User: One arginine on a strand of this target stands out, because two glutamates of an antibody's VH both form salt bridges with it. The target is a bacterial protein from candidate phyla, annotated as containing a TrmB N-terminal domain, a transcription regulator family, and the stretch used may be one domain of it. What does the arginine's neighborhood look like? The sequences, numbered straight along each chain, are:
Target: MTDRKIVTQLIKFGFTVPQAKLYLAGLKLGPELMARLSRQSSVRRTTAYYIMKELMRRGFFSMRKVGKRSYYIATNGKELFKMIRRREKLIKKLLPLLNKLK
Starting antibody, the first template: VH: QVQLQQSGAELMKPGASVKISCKATGYTSINYVIEWVKQRPGHGLEWIGEILPHRDATHYNEKFKGKATFTADKSSNTAYMQLSSLTSEDSAVYYCARNPLIPERSVFYWGQGTSVTVSS VL: DIKMTQSPSSMYASLGERVTITCKASQDISNKLNWFQQKPGKSPKTLIYRASTLADGVPSRFSGSGSGQDYSLTISSLEYEDMGIYYCLQSYSTSKTFGSGTKLEIK

This is the structural model for those sequences.
């Protein structure tokens, strides 16, 4: 029940269903291997690797190696808020320039 | 703010083992590693290895494999390093440091150090 | 392992002088480099991470620069409190490597 509500809000935030499921799994598990994230999220492993590249590029995950293993870290809510505040500041700087475009 | 408190100085005999603790206080996040660093008197800093306590994932500098062993107790927010088969070469100050797991924020926050002296 | 060659090993400088310390990596480390300061009898303190980002609470007279294999730490105007040993650390590989250190003393 709670997971479905969270996934719904993440979709409203701009995630696809598989992205929301993978991100939620990352928040629940903490730093984790892709195999475990795939199982927890019910997203197929090949799809999970593909989606992860995009989520990392957008700032919702990071990856850190410890030895031979790659651990994926979901960006927590506090860091999400900071990211949104930075984007807000950027838009405020851009807006005068954008308003000059016809 | 997280504080790291290391165990006190150790005077050890050759061949013994010692276990150094590194306790985090004020700590609430699982998204970090503990780095272990050696400093011999008059020498520089040497990276021993690291542990991700949340997953018990370890990585050792090859030079220290078989010498150092990392463990962690998540319930007490304490990481440990055991040094085995001590020799005079192991006499040093040993540091733990907290390193945030996110690469963009890879900043060491150092403990106070633990002196280990191995007497002949 | 990635070798870090740090220069100079020691130096003397005057108050107010600009000081530069260098680290050369044996391969491209993509700005995954930290600078630390260790004052006598103290634990190391992080000055710079990601080659050029100043850590919180570090005075603005410290700066880091470089890319690829070649990195520098600069103190724009030396102060008495800057005396100590400076180390670089690469974190590009999973096996981290410190430079050998630079002892900075004031004339």
């Amino acid at each position: 029940m709670t997971d479905r509500k969270i996934v719904t809000q993440l979709i409203k935030f701009g995630f696809t269903v598989p992205q929301a499921k993978l991100y939620l799994a990352g928040l629940k598990l903490g730093p984790e291997l892709m195999a475990r994230l795939s199982r927890q999220s019910s997203v197929r492993r090949t799809t999970a690797y593909y989606i992860m590249k995009e989520l990392m590029r957008r700032g919702f995950f990071s990856m850190r190696k410890v030895g031979k293993r790659s651990y994926y870290i979901a960006t927590n809510g506090k860091e999400l808020f900071k990211m949104i505040r930075r984007r807000e500041k950027l838009i405020k700087k851009l807006l005068p320039l954008l308003n000059k475009l016809k | 703010q997280v504080q790291l408190q290391q165990s006190g100085a150790e005077l050890m005999k050759p061949g013994a083992s010692v276990k150094i603790s590194c306790k985090a206080t004020g700590y609430t996040s699982i998204n970090y590693v503990i780095e272990w660093v050696k400093q011999r008197p008059g020498h520089g800093l040497e990276w021993i290895g690291e542990i991700l306590p949340h997953r018990d994932a370890t990585h050792y500098n090859e030079k220290f494999k078989g010498k150092a062993t990392f463990t962690a107790d998540k319930s007490s927010n304490t990481a440990y390093m055991q040094l085995s088969s001590l020799t005079s070469e192991d006499s040093a100050v040993y540091y733990c440091a907290r390193n945030p797991l996110i690469p963009e924020r890879s900043v060491f926050y150092w403990g106070q150090g633990t002196s280990v002296t191995v007497s002949s | 392992d990635i070798k870090m060659t740090q220069s100079p090993s020691s130096m003397y400088a005057s108050l107010g002088e600009r000081v530069t310390i260098t680290c050369k990596a044996s391969q491209d480390i993509s700005n995954k480099l930290n600078w630390f300061q260790q004052k006598p009898g103290k634990s190391p303190k992080t000055l710079i991470y990601r080659a050029s980002t100043l850590a919180d609470g570090v005075p603005s007279r410290f700066s880091g620069s470089g890319s690829g294999q070649d990195y520098s730490l600069t103190i724009s105007s030396l102060e008495y409190e800057d005396m100590g040993i400076y180390y670089c650390l690469q974190s590009y590989s999973t096996s981290k490597t410190f430079g050998s250190g630079t002892k900075l003393e004031i004339k």

Reply: The arginine is target R64, and its partners are VH E35 in CDR-H1 and VH E50 in CDR-H2. VH V33 and L101 pack against it too, while VL K96 in CDR-L3 brings a second positive charge close. Around it lies a greasier surface: target P31 meets VH I30, N31, L52, H54 and L101, and target V66 and Y71 meet CDR-H2. All of these poses and effects come from a structure prediction model's view of the interface, and no experiment has confirmed them.

User: Take a design with two VH mutations, E to S at position 35 and A to M at position 57. A57 is in CDR-H2, against target V66 and Y71. What happens?

Reply: Predicted affinity decreases sharply, so the template stays. S35 is too short and uncharged to replace the salt bridge with target R64, which probably contributes. M57 puts a longer side chain where a small one sat, but the model settles on no reliable pose, so its share is unknown.

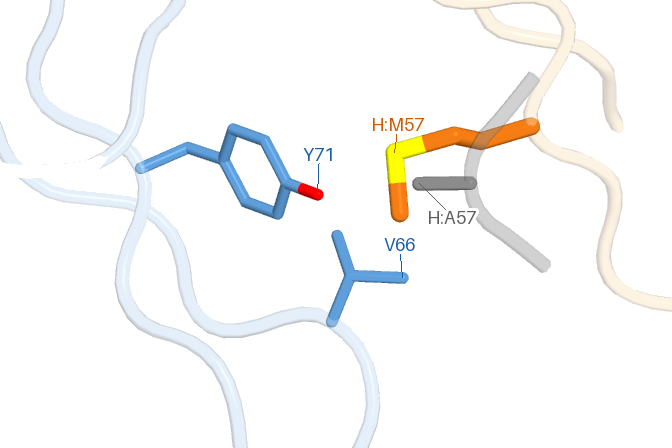
VH A to M at position 57, with the old side chain in gray, the new one in orange and target V66 and Y71 in blue. Only one of the repeated predictions is pictured each time, with dashes for its possible hydrogen bonds; the description keeps to bonds found in a majority of the models.

User: And the other glutamate? This design has E to L at VH position 50, plus N to G at VH position 31, a CDR-H1 residue packed on target P31 and I73.

Reply: The predicted effect is strongly negative, and the template is unchanged. L50 cannot pair with the charge of target R64, a likely part of the loss. G31 also gives up the side chain that touched target P31 and I73. The two mutations came together, so neither can be blamed alone.

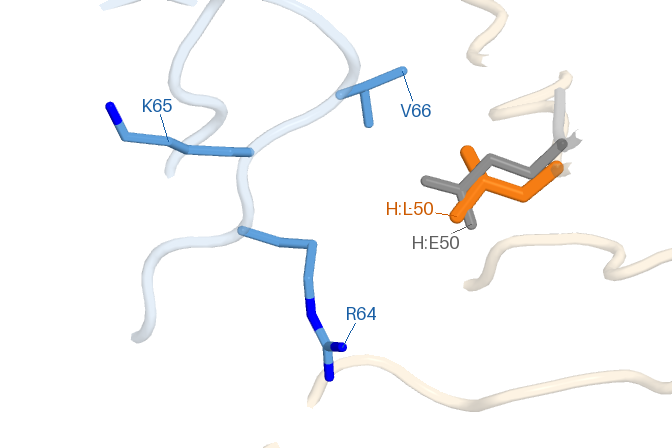
VH E to L at position 50, near target R64, K65 and V66.

User: What about milder swaps in VH: I to V at position 30, which packs on target P31, and I to T at position 102, a CDR-H3 residue packed on target S62?

Reply: Predicted affinity stays about level, and the template is kept. V30 still packs on target P31. T102 loses its hold on target S62 and only grazes target E79, but the backbone of VH L101 gains an H-bond to S62 and VH P103 packs there. Those gains may offset the loss.

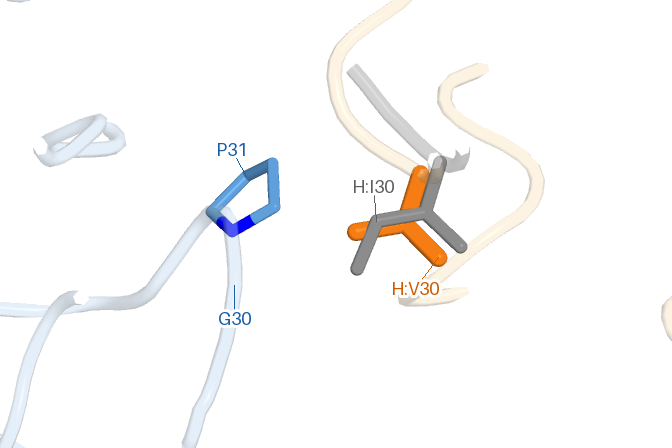
VH I to V at position 30, beside target G30 and P31.

User: Now two tyrosines in CDR-H2: L to Y at VH position 52 and H to Y at VH position 54. L52 packs on target P31 and Y71; H54 packs on P31 and its side chain H-bonds to the backbone of target L29.

Reply: A large predicted decrease follows, and the template remains. No trustworthy new contacts can be read. One plausible reason is size: two bulky aromatic rings enter a stretch already filled by a leucine and a histidine. The pair does not show which one matters more.

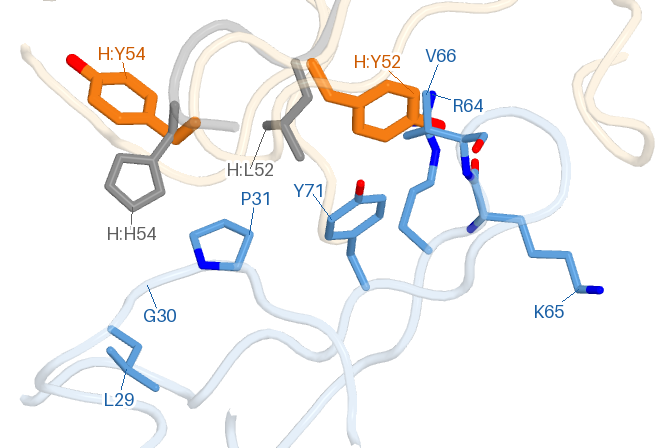
VH L to Y at position 52 and H to Y at position 54, laid onto the template's pose near target L29, G30, P31, R64, K65, V66 and Y71.

User: Suppose VH position 30 goes from I to D and VH position 57 from A to W.

Reply: Predicted affinity falls heavily; the template holds. I30 gave target P31 a nonpolar partner, and D30 offers a charge instead. W57 is far larger than the alanine that fitted against target V66 and Y71. Either mismatch could be responsible, and without a dependable pose the contacts cannot separate them.

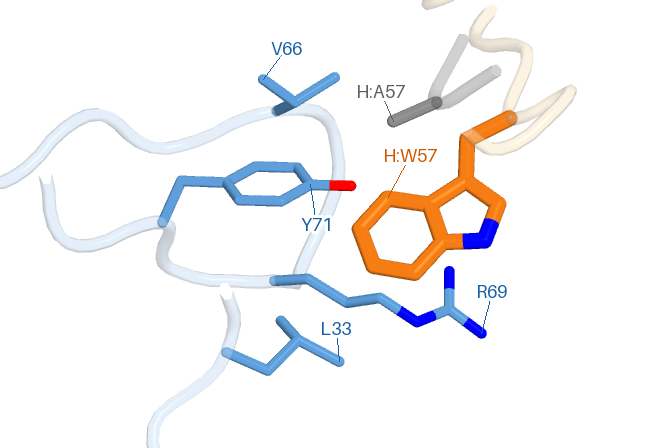
VH A to W at position 57, near target L33, V66, R69 and Y71.

User: VH R55 looks busy: its side chain H-bonds to the backbone of target L29 and P31, forms a salt bridge with target E32 and packs on target Y71. What if it goes from R to Y, with H to L at VH position 59, which packs on target V66 and G67?

Reply: The predicted effect is negative and large, so the template carries on. Y55 has no positive charge for target E32, which may hurt. L59 swaps a polar ring for a nonpolar chain, and its contribution can't be isolated, since the binding pose is lost to view.

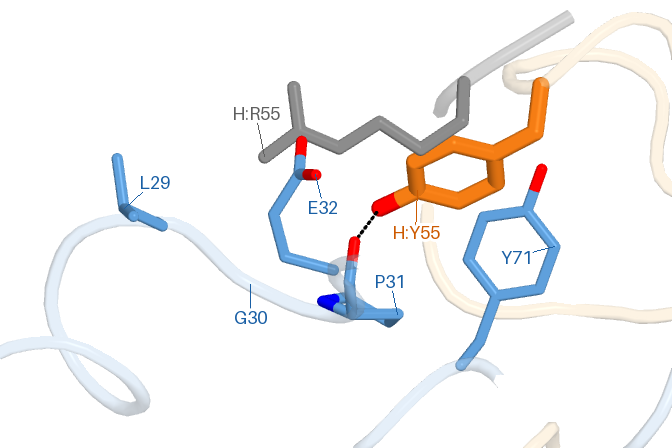
VH R to Y at position 55, near target L29, G30, P31, E32 and Y71.

User: Could aromatics suit CDR-H3 better? This design changes VH L to F at position 101, where L101 packs on target P31, R64 and I73, and VH I to F at position 102.

Reply: Predicted affinity decreases clearly, though less than in the heaviest losses, and the template stands. F101 keeps its contacts and adds target Y71. F102, however, leaves target S62 for I73, VH I30 loses target P31, and VH R55 comes near the like charge of target R36. Two larger rings probably crowd their surroundings, so extra packing alone isn't enough.

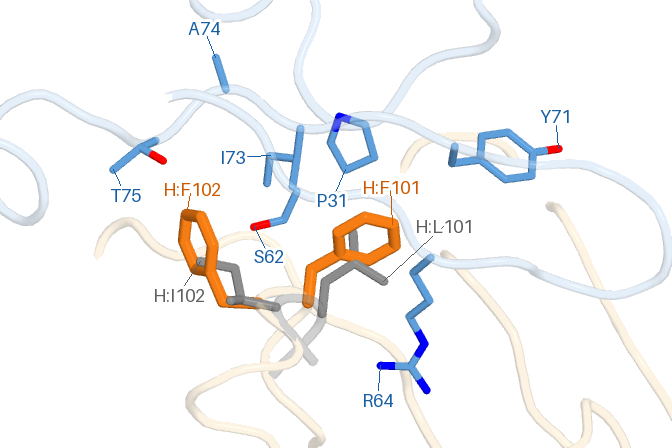
VH L to F at position 101 and I to F at position 102, near target P31, S62, R64, Y71, I73, A74 and T75.

User: Try VH R55 again, this time R to P, together with V to A at VH position 33, which packs on target R64.

Reply: There is little predicted change, and the template is retained. P55 gives up the H-bonds and salt bridge but packs on target P31, E32 and Y71. A33 hardly reaches target R64. Nearby, the side chain of VH N31 H-bonds to the backbone of target A74, and VH L52 shifts from target Y71 to V66. The nonpolar contact of P55 may make up for some of the lost polar ones.

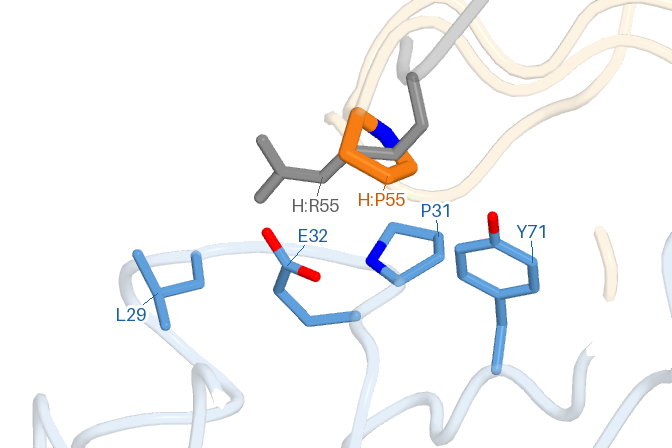
VH R to P at position 55, near target L29, P31, E32 and Y71.

User: Next, two residues with only faint target contact: T to S at VH position 58, near target V66, and E to S at VH position 104 in CDR-H3, near target S62.

Reply: Predicted affinity drops plainly, and the template is not replaced. S58 still just grazes target V66, and S104 now grazes target E79. VH I102 and P103 even gain packing on target E79 and S62. VH R105 ends up near the like charge of target K82, perhaps an unfavorable shift, but the contacts don't fully explain the loss.

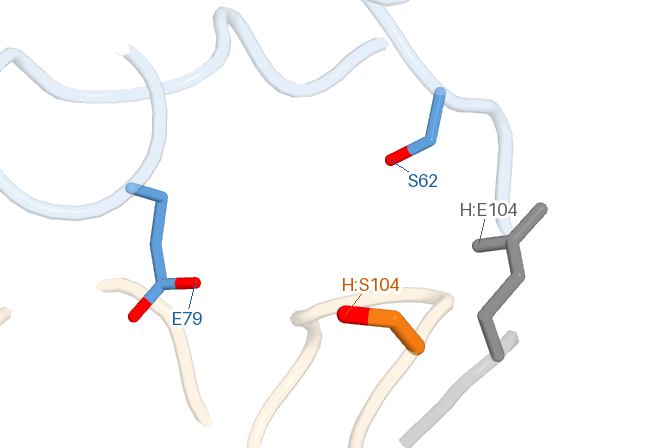
VH E to S at position 104, near target S62 and E79.

User: What do V to L at VH position 33 and H to N at VH position 54 do?

Reply: Predicted affinity barely moves, so the template continues. L33 still packs on target R64, while N54 drops the H-bond to target L29 and only brushes P31. Surprisingly, the pose also loses both salt bridges from VH E35 and E50 to target R64. The backbone of VH P100 gains an H-bond to R64, which may compensate in part, but the contacts leave the level result only partly explained.

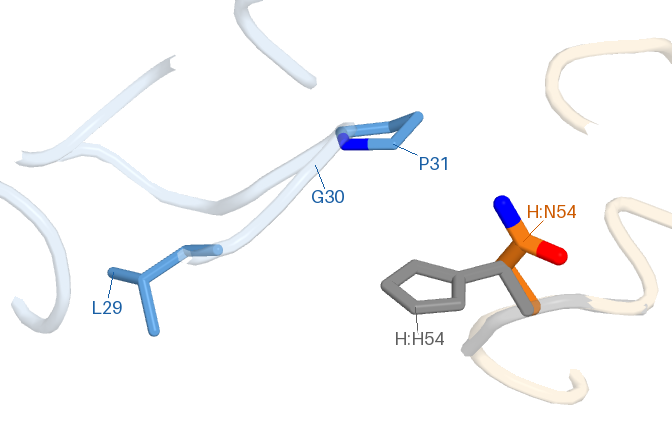
VH H to N at position 54, near target L29, G30 and P31.

User: Back to the arginine's partner: E to K at VH position 50, with N to T at VH position 31.

Reply: The predicted effect is severely negative, and the template stays. K50 would set a positive charge where a negative one met target R64, so repulsion is a likely factor. T31 may matter as well, but the model offers no firm pose to judge it by.

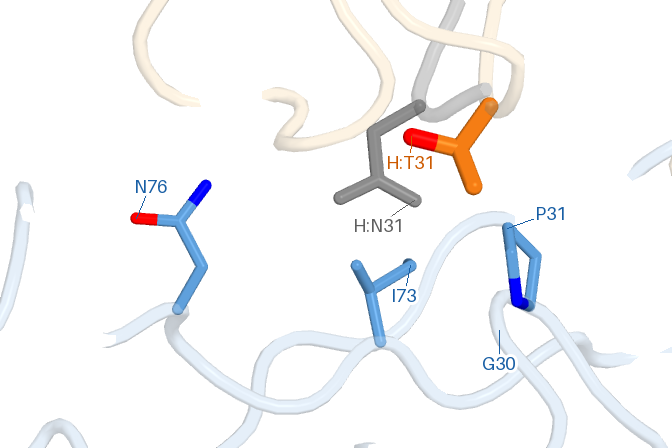
VH N to T at position 31, laid onto the template's pose near target G30, P31, I73 and N76.

User: How about L to D at VH position 52 and T to M at VH position 58?

Reply: Predicted affinity drops steeply, leaving the template in place. D52 would put a charge against target P31 and Y71, where leucine gave nonpolar packing; that mismatch is a reasonable suspect. M58 adds length beside target V66, with an effect that cannot be told apart here.

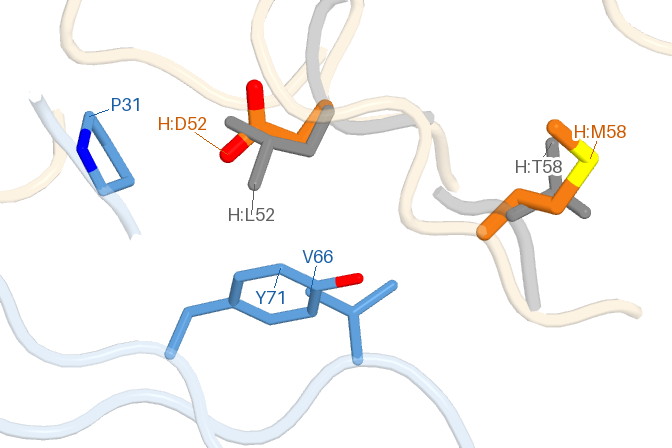
VH L to D at position 52 and T to M at position 58, laid onto the template's pose near target P31, V66 and Y71.

User: And a lysine in CDR-H1, N to K at VH position 31, with E to N at VH position 104?

Reply: Once more the predicted decrease is large, and the template is kept. K31 is longer than asparagine and charged, which probably fits poorly against target P31 and I73. N104 also removes a negative charge, so the loss can't be pinned on position 31.

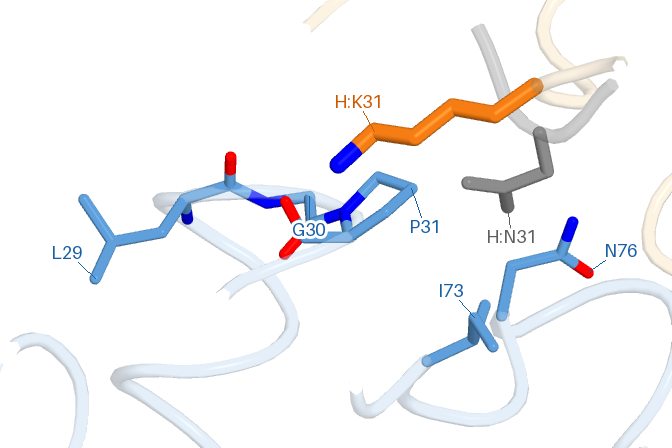
VH N to K at position 31, laid onto the template's pose near target L29, G30, P31, I73 and N76.

User: Now a design that touches both chains: I to V at VH position 102 and K to Y at VL position 96, the lysine close to target R64.

Reply: Predicted affinity increases, and this design becomes the template, carrying both mutations. V102 still packs on target S62. Y96 forms an H-bond to target R64 where K96 had set like charge against it. Removing that repulsion may well help, though the mutations were not tested apart.

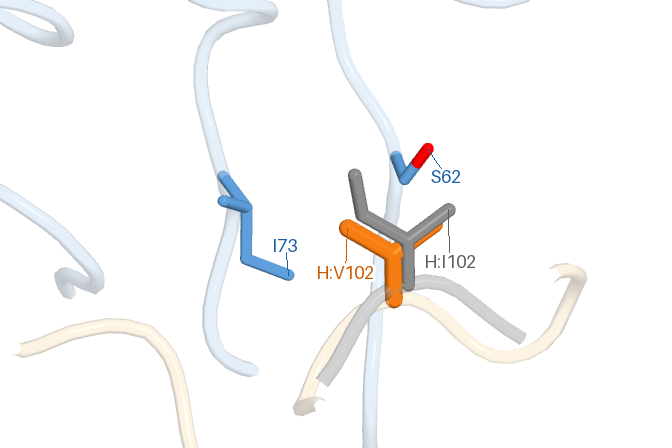
VH I to V at position 102, near target S62 and I73.

User: From that template, what do V to P at VH position 102 and S to P at VL position 95 do? S95 has no steady target contact.

Reply: Predicted affinity increases again, and the template now takes both prolines. P102 packs on target S62, R64 and I73, more than V102 reached, and this wider nonpolar contact may explain part of the gain. P95 still has no steady contact. There are costs: VL Y96 loses its H-bond to target R64, and VH R105 loses a salt bridge with target E79, while VH E104 now lies near that like charge.

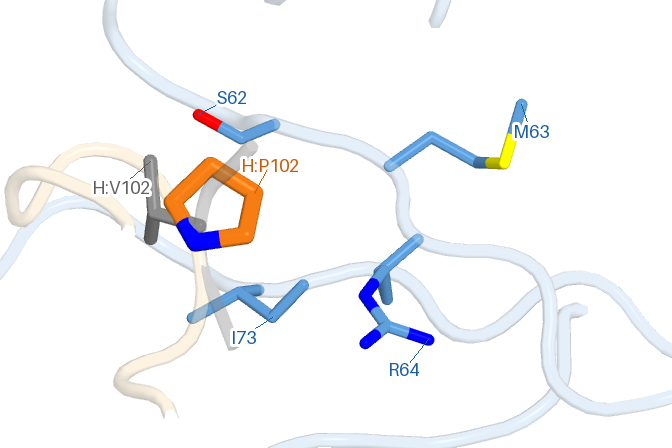
VH V to P at position 102, near target S62, M63, R64 and I73.

User: Which design stands as the best, and what does it carry?

Reply: It is this last one, with P102 in VH and P95 and Y96 in VL. Its predicted affinity is far above the starting design's, and its modelled interface is confident.
Final design: VH: QVQLQQSGAELMKPGASVKISCKATGYTSINYVIEWVKQRPGHGLEWIGEILPHRDATHYNEKFKGKATFTADKSSNTAYMQLSSLTSEDSAVYYCARNPLPPERSVFYWGQGTSVTVSS VL: DIKMTQSPSSMYASLGERVTITCKASQDISNKLNWFQQKPGKSPKTLIYRASTLADGVPSRFSGSGSGQDYSLTISSLEYEDMGIYYCLQSYSTPYTFGSGTKLEIK

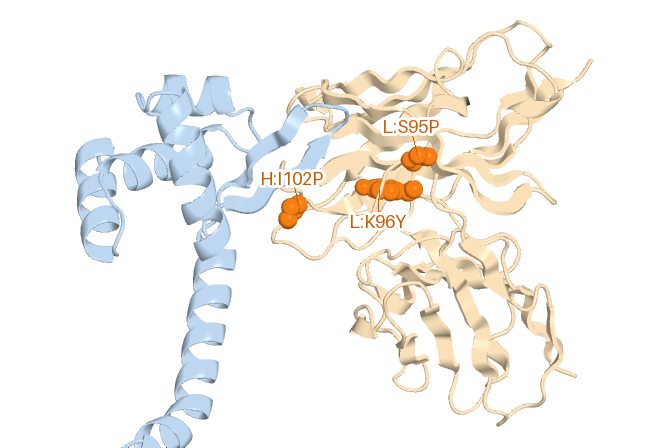
The whole final complex, with the target in pale blue, the binder in pale orange and the side chains that differ from the start as orange spheres.

User: So what does this target want from a binder?

Reply: The predictions favor negative charge facing target R64. VH E35 and E50 supply it, and every design that replaces one falls sharply, always with a second mutation. One level design loses both salt bridges in its pose, so some doubt remains. On the VL side, they favor an uncharged Y96 over lysine.

Around target P31, V66 and Y71, they favor a nonpolar, medium-sized L52 and a small A57, and the larger residues tried at 57 all come with large losses. I30 tolerates valine, while aspartate appears only in a failing pair. N31 is best left alone: G, T and K all accompany heavy losses, though never by themselves. R55 and H54 are more forgiving than their contacts suggest, since P55 and N54 each appear in a level design, but tyrosine at either comes with a steep drop. Position 33 accepts alanine or leucine.

In CDR-H3, the predictions favor L101 with a compact nonpolar residue at 102, proline above all, and not paired phenylalanines. E104 also looks worth keeping. Since every design changed two positions at once, these are leanings to test one mutation at a time.